Replacing residues at the interface of a nanobody and a NusB/RsmB/TIM44 domain protein

The target is a NusB/RsmB/TIM44 domain-containing protein from Erysipelotrichia, possibly just one domain of it: MSTNNTRNQNQILAMSCIYDYLTRVEMGEDIDVKALLERVCDAPFADIDTFVSEVFIKVVRNHEEIVAMLQANMNKWKFSRLNRIAQSILLLSVAHYRYVGEVDRSAVIDIAVRMAKRYLDNADYKFINAVLDNTL

The starting binder is a nanobody (VHH) of 118 residues: QVQLQESGGGLVQAGGSLRLSCAGSGRIRGINIIAWFRQAPGKEREFVSSILWLVGIKVYRDSVKGRFTIARDNAANAVYLQMNSLKPEDTAVYYCAAEFGISGEYYWGQGTQVTVSS

Predicted starting complex, target first:
């Protein structure tokens, strides 16, 4: 039985899918995109919001390219050393703006900062904002 | 500074169950992730399961999926790992860990021994 998700909830679901994906990559496990989406979203694939599935697939397909873009715009930090929630927010934001599109740059950055304030330490949003301001 | 204390380890026969608890005290604000790792003698520490603290989304290593369950306790600063259908290869020291801040640094508990006899 599907439920209607708010736009904010769909951002959280996409971030969560990316987090699960990154965890599995680190473990060296195979990635089944459909199964992952269904598990994280707790819904059949047909009922999953198109934004969630599309942006997640763009992250998976373009993972190395997106990391390279982000890494080029980080002082003092290796992307690989960031906590996984921060990694997930950054990958989501680049995929959203550059690969899915049809969204304002300022809107993507605002969404990312809101997630960072909620899911990371309060001061960490400044790092997210700076990296995306330089990358997008 | 968060302090994590694991409990619930012990000796159990194959096919049995154990419930590990991870109790947190001290500074718990800003926890992103609570995770369980394990380390068998002579092996590297490996990820078992995690829970995204505020969202509640759970991740499991494939070898424990369907047998282990991670969940938050009724107290907001505690997590448990229910381990069912235990196998000898689950024998290890189990560690609870919490992640804070922008770096991926974990704060670790001291570990609890789980021994599964055949």
């Amino acid at each position: 039985m599907s439920t209607n998700n708010t736009r904010n909830q769909n951002q959280i679901l996409a971030m969560s899918c990316i987090y699960d994906y990154l965890t599995r990559v680190e473990m060296g496990e195979d990635i089944d995109v459909k199964a992952l989406l269904e598990r994280v979203c707790d819904a059949p694939f047909a009922d999953i919001d198109t934004f969630v599935s599309e942006v997640f697939i763009k992250v998976v397909r373009n993972h190395e390219e997106i990391v390279a873009m982000l890494q080029a715009n980080m002082n003092k930090w290796k992307f690989s050393r960031l906590n996984r929630i921060a990694q997930s927010i950054l990958l989501l934001s680049v995929a959203h703006y550059r690969y899915v599109g049809e969204v304002d740059r300022s809107a993507v950055i605002d969404i990312a900062v809101r997630m960072a304030k909620r899911y990371l330490d309060n001061a960490d949003y400044k790092f997210i904002n700076a990296v995306l301001d330089n990358t997008l | 500074q968060v302090q994590l204390q694991e409990s619930g380890g012990g000796l159990v026969q194959a096919g049995g169950s154990l419930r590990l608890s991870c109790a947190g005290s001290g500074r718990i604000r800003g926890i992103n992730i609570i995770a369980w790792f394990r380390q068998a003698p002579g092996k590297e520490r490996e990820f078992v399961s995690s829970i995204l603290w505020l969202v509640g989304i759970k991740v499991y290593r494939d070898s424990v999926k369907g047998r282990f369950t991670i969940a938050r306790d009724n107290a907001a600063n505690a997590v448990y790992l229910q381990m069912n259908s235990l196998k000898p290869e689950d024998t290890a020291v189990y560690y609870c860990a919490a992640e804070f801040g922008i770096s991926g640094e974990y704060y670790w508990g001291q570990g609890t021994q789980v021994t599964v006899s055949s």

The site is largely helical. The binder's CDR1, CDR2 and framework cover a surface that includes the target's Y19, T23, M27, I85 and Y119, while CDR3 reaches the target's loop residues W77 and N83 and the helical D124 and F127. Positions are numbered sequentially along each chain, with no antibody numbering scheme.

Every structure and outcome here is computed, and none is measured in an experiment. Each trial makes replacements in the binder and is compared with the current lead, at first the starting design.

Following N to D at position 32, K to T at 58, I to K at 102 and G to F at 104, how does predicted binding compare with the current lead? It is worse, and the variant has no reliable pose. In the lead, the binder's I102 nestles against the target's W77, D124 and F127, and its G104 forms a backbone hydrogen bond with target R81. A charge in that aromatic setting or a ring on that glycine could be costly, but this trial cannot separate the four replacements.

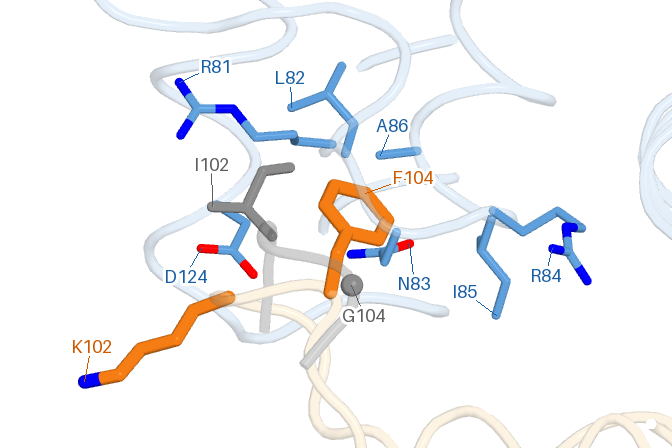
I to K at 102 and G to F at 104, overlaid on the earlier pose near target R81, N83 and D124, with old side chains gray, new ones orange and target residues blue. Dashes in these pictures mark polar contacts in a single prediction; only those that persist from model to model count as bonds in the text.

Does N to D at position 32, on its own, hurt predicted binding? Yes, it does. This CDR1 asparagine rests on the target's I85, and with aspartate the binder cannot be placed confidently. The two side chains are similar in shape, so the likely trouble is a negative charge beside a hydrophobic residue.

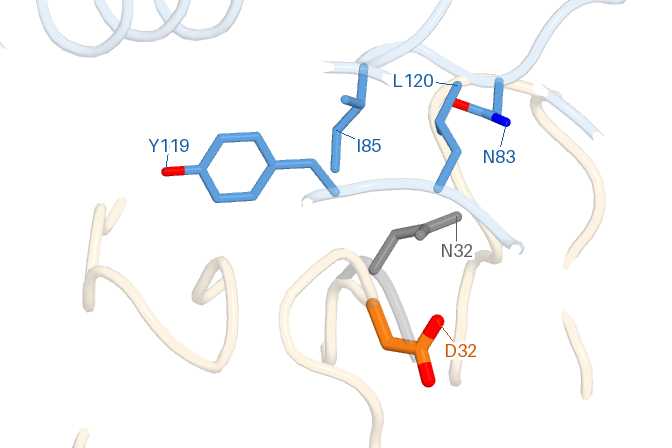
N to D at 32, overlaid on the earlier pose near target N83, I85 and Y119.

With S to R at position 50, is the binder expected to gain or lose affinity? It loses predicted affinity. The small CDR2 serine only grazes the target's Y19, and no dependable pose emerges with arginine. There is probably too little room here for a long, charged side chain.

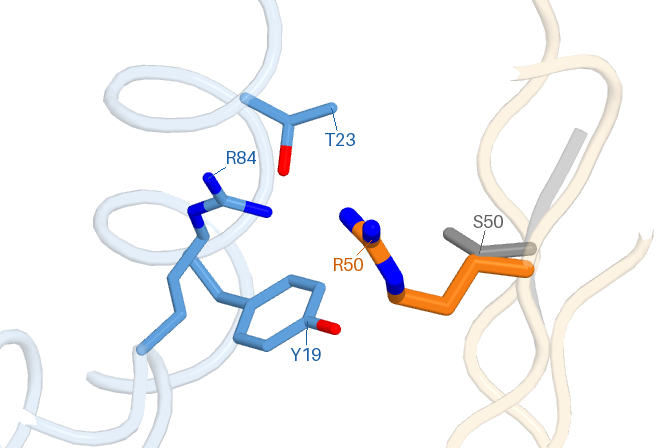
S to R at 50, with target Y19, T23 and R84.

Does V to A at position 59 make this a better binder in the prediction? No, a worse one. The CDR2 valine lies across the target's Y19, D20 and T23, whereas the alanine variant has an uncertain placement. Removing two methyl groups plausibly leaves a gap against this helix.

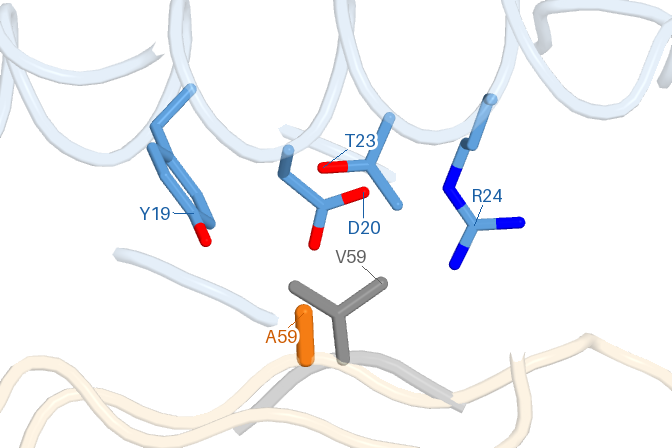
V to A at 59, with target Y19, D20, T23 and R24.

Which way do L to Y at position 54, E to K at 99, I to V at 102 and S to E at 103 shift predicted affinity? Downward, with no trustworthy pose. In the lead, binder L54 leans on target Y119, binder E99 on target N83, and binder I102 and S103 on target W77. A shorter side chain at 102 or a new charge at 103 might weaken the packing on that tryptophan, though any of the four could be responsible.

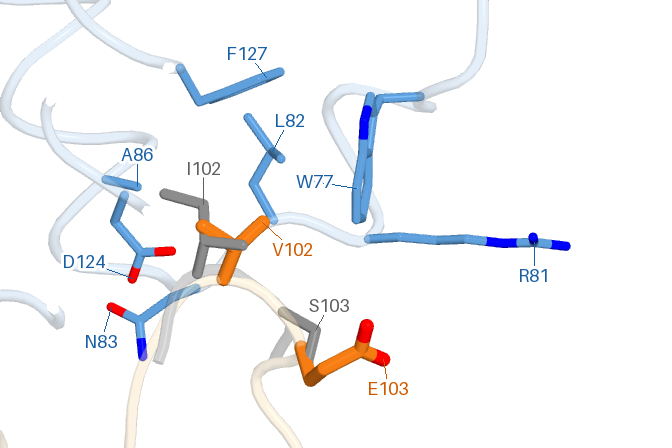
I to V at 102 and S to E at 103, with target W77, N83, D124 and F127.

Would E to D at position 105 leave the binder binding any differently? Yes, it is predicted to bind more strongly. The CDR3 glutamate has no consistent partner, but aspartate forms a salt bridge with the target's R81. The charge is unchanged, so the shorter side chain seems to hold it in a better place. The binder's S50 also gains a hydrogen bond to target Y19. This variant becomes the current lead.

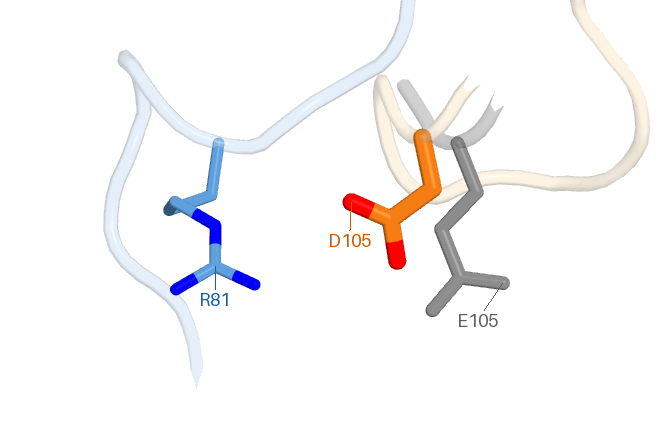
E to D at 105, with target R81.

After R to M at position 27, I to L at 102, G to S at 104 and D to N at 105, how does modelled binding compare? It is worse, and the pose is uncertain. The replacements remove the binder's charge from two salt bridges, R27 with target D121 and D105 with target R81, while altering two CDR3 contact residues. The lost charges are a reasonable suspect, but neither is tested alone.

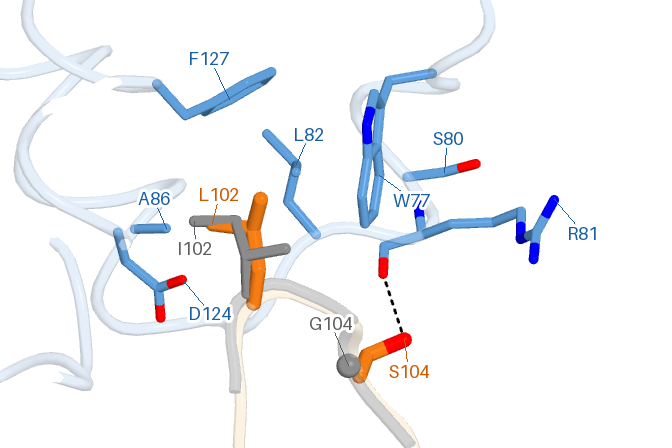
I to L at 102 and G to S at 104, with target W77, R81, D124 and F127.

Is G to I at position 101 expected to hurt binding? Yes, the predicted loss is large, and no reliable pose remains. This CDR3 glycine uses its backbone to hydrogen bond with the target's N83. A bulky, branched side chain probably crowds the interface or prevents the loop from taking the shape that bond needs.

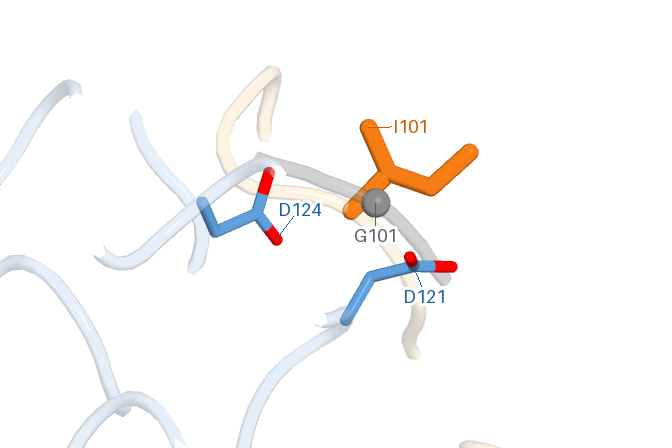
G to I at 101, with target D121 and D124.

Does L to I at position 52 gain or lose predicted affinity? Neither, as it stays about the same. Both CDR2 side chains touch the target's Y19. Isoleucine also reaches target I85, and the binder's N32 picks up a hydrogen bond to target N83. The position appears to accept either isomer, and added contacts need not bring a benefit. The lead keeps its leucine.

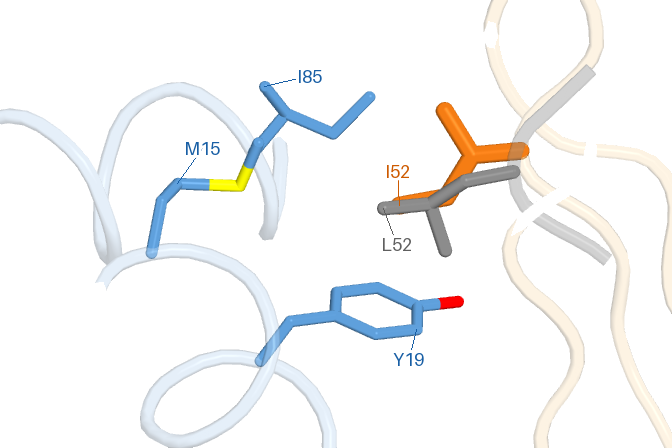
L to I at 52, with target M15, Y19 and I85.

Do S to E at position 50, G to F at 101, I to R at 102 and G to P at 104 make a better binder? No, one predicted to be far worse, with no dependable placement. In the lead, these binder residues hydrogen bond with the target's Y19, N83 and R81, and I102 packs among target aromatics. Phenylalanine at 101 may repeat the problem seen with isoleucine, although the other three replacements could all contribute.

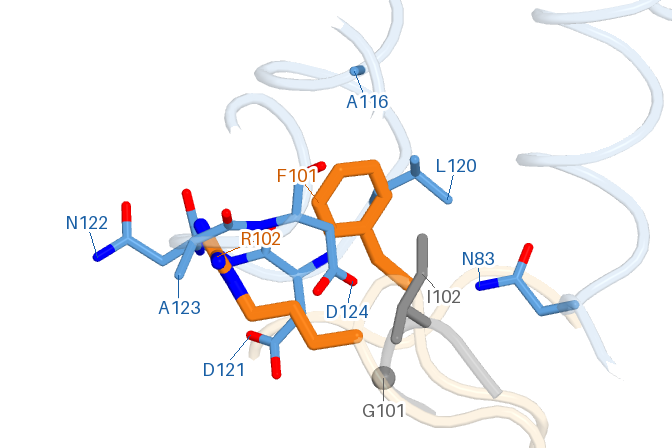
I to R at 102 and G to F at 101, overlaid on the earlier pose near target N83, L120, D121 and D124.

In which direction does G in place of E at position 99 move predicted affinity? Sharply upward. The CDR3 glutamate presses against the target's N83, which glycine hardly reaches. Meanwhile, binder N32 gains a hydrogen bond to target N83, and binder I102 adds packing on target A86. That hydrogen bond also appeared with isoleucine at 52, to no advantage, so it is unlikely to be the whole explanation. Removing a charged side chain may let the neighboring loops settle more closely. This variant, which keeps D105, is now the current lead.

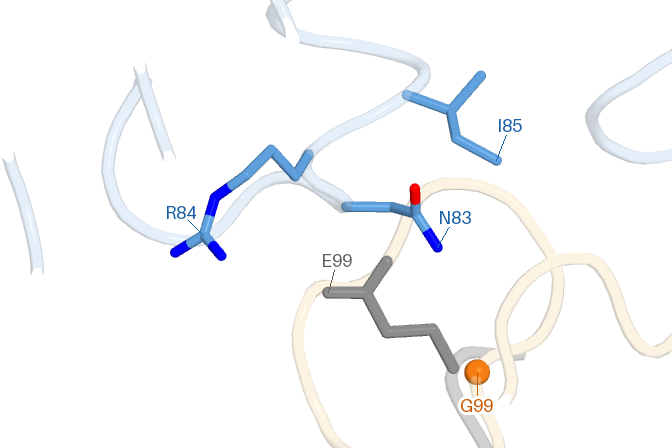
E to G at 99, with target N83, R84 and I85.

Would S to Y at position 50, L to G at 54, I to L at 57 and I to V at 102 change predicted binding? Yes, it becomes much weaker, and the binder cannot be positioned with confidence. In the lead, binder S50 hydrogen bonds to target Y19, L54 covers target R118 and Y119, I57 meets target S16, and I102 sits between target W77 and F127. Added bulk at 50 and lost packing at 54 and 102 are all possible causes.

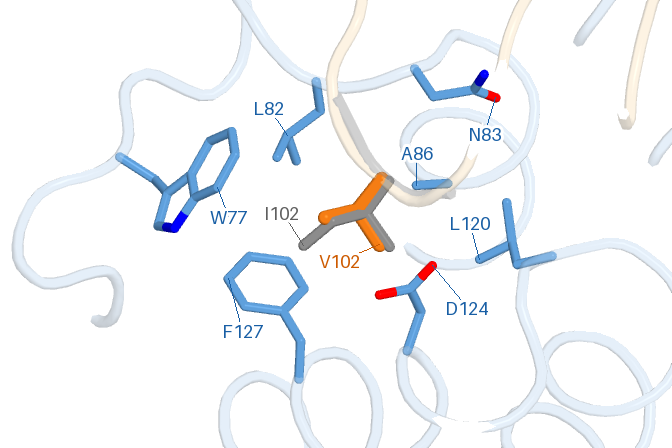
I to V at 102, with target W77, A86, D124 and F127.

Following I to V at position 33, L to V at 52, G to A at 101 and G to V at 104, how does the binder compare? Its predicted binding is far worse. In CDR1, binder I33 packs against target Y19 and I85, but valine only brushes Y19. Binder V52 keeps both of those partners, and A101 and V104 keep their backbone bonds to target N83 and R81.

Elsewhere, binder N32 leaves target I85 and bonds to the backbone of target Y119, while binder I57 reaches target Y19. Hydrogen bonds from binder S50 to target Y19 and from binder D62 to target E29 disappear. Thinner packing around Y19 and I85 could explain the drop, but so could crowding at the former glycines.

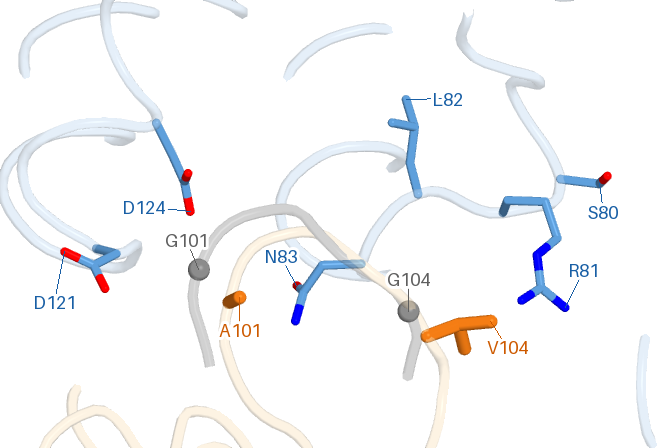
G to V at 104 and G to A at 101, with target R81, N83, D121 and D124.

Do N to S at position 32, V to L at 55, I to M at 102 and G to S at 104 hurt predicted binding? Yes, greatly. Binder S32 keeps the hydrogen bond to target N83, but both it and binder I33 lose touch with target I85. Binder M102 keeps its packing partners but drops a backbone hydrogen bond to target D124, and binder S50 no longer bonds to target Y19. There are gains too, as binder L55 reaches target I12 and binder S104 adds a bond to the backbone of target R81. Uncovering I85 is one plausible cost, though no single replacement can be blamed.

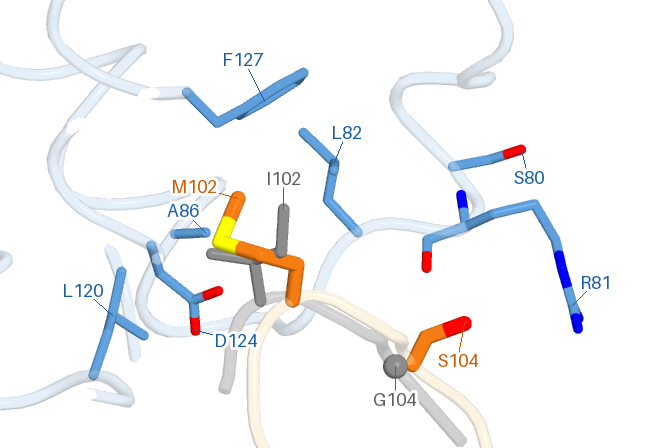
I to M at 102 and G to S at 104, with target R81, A86, D124 and F127.

With only G to P at position 104, does the binder gain or lose affinity? It is predicted to lose affinity. Proline touches the target's R81 but gives up the backbone hydrogen bond that glycine makes with it. Binder I102 also exchanges contact with target W77 for target L82. Proline has a rigid ring and no backbone NH, which probably explains both the missing bond and the displaced neighbor.

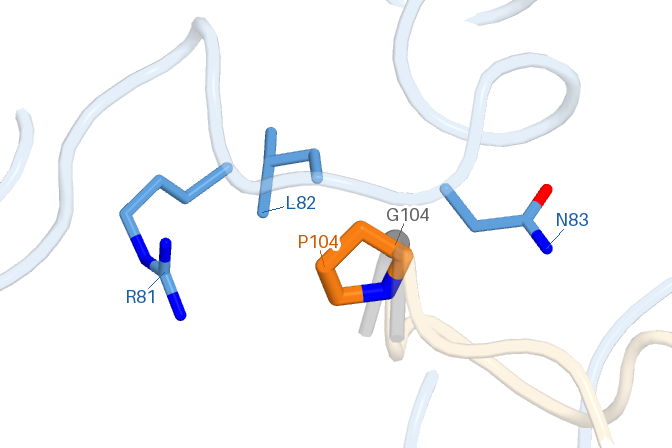
G to P at 104, with target R81, L82 and N83.

Do L to I at position 52, L to K at 54, V to L at 55 and I to T at 57 make a better binder? Yes, in the prediction they do. Binder I52 keeps leucine's contacts with target Y19 and I85. Binder K54 still lies on target Y119 and now hydrogen bonds to the backbone of target R118, while L55 extends from target Y119 to I12. Binder T57 turns a packing contact with target S16 into a hydrogen bond, although binder S50 loses its bond to target Y19.

CDR2 seems to benefit from pairing polar groups while keeping its hydrophobic contacts. The credit belongs to the set, since only isoleucine at 52 has been tried alone, with little effect on an earlier lead. All four are carried forward.

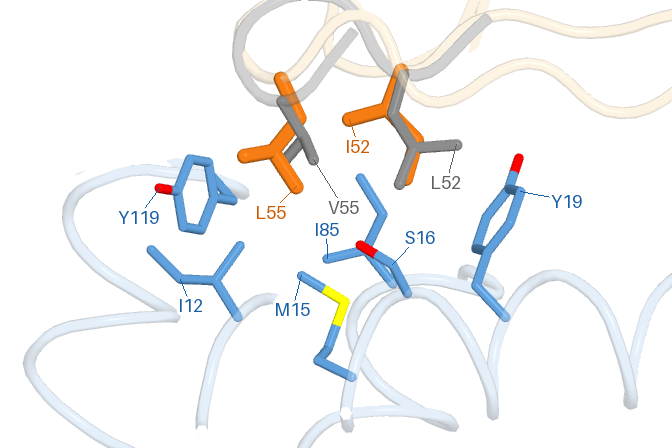
V to L at 55 and L to I at 52, with target I12, Y19, I85 and Y119.

This variant is the best overall, with a confidently modelled interface and far better predicted binding than the start. It combines the CDR2 residues I52, K54, L55 and T57 with G99 and D105 in CDR3: QVQLQESGGGLVQAGGSLRLSCAGSGRIRGINIIAWFRQAPGKEREFVSSIIWKLGTKVYRDSVKGRFTIARDNAANAVYLQMNSLKPEDTAVYYCAAGFGISGDYYWGQGTQVTVSS

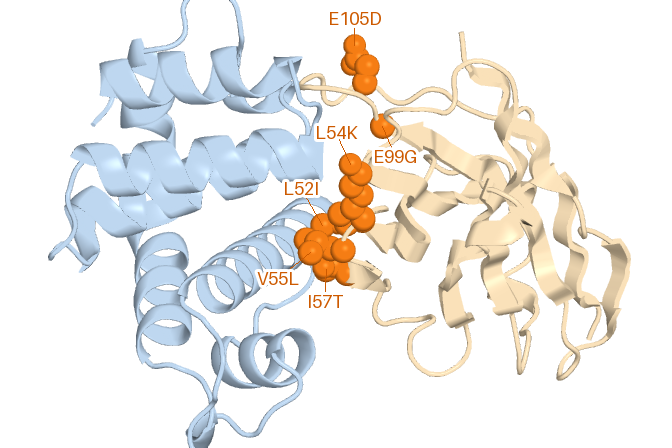
The whole final complex, with the target pale blue, the binder pale orange and side chains that differ from the start as orange spheres.

The predictions favor a binder that covers the target's Y19 and I85 with hydrophobic side chains: isoleucine at 33, leucine or isoleucine at 52, and valine rather than alanine at 59. They prefer asparagine to aspartate at 32, and serine to arginine at 50. Lysine at 54, leucine at 55 and threonine at 57 are favored as a group along the target's Y119, I12 and S16. The binder's framework F47, R61 and D62 also meet target T23, M27 and R24, but are never varied.

In CDR3, the predictions favor glycine at 99, glycines at 101 and 104 for backbone bonds to target N83 and R81, and aspartate at 105 to pair with R81. Isoleucine at 102 fills the space by target W77, A86 and F127. Every variant that replaces it fares worse, though always with other replacements present. The clearest things to avoid are a negative charge at 32, a long charged side chain at 50, lost packing at 59, bulk at 101 and proline at 104.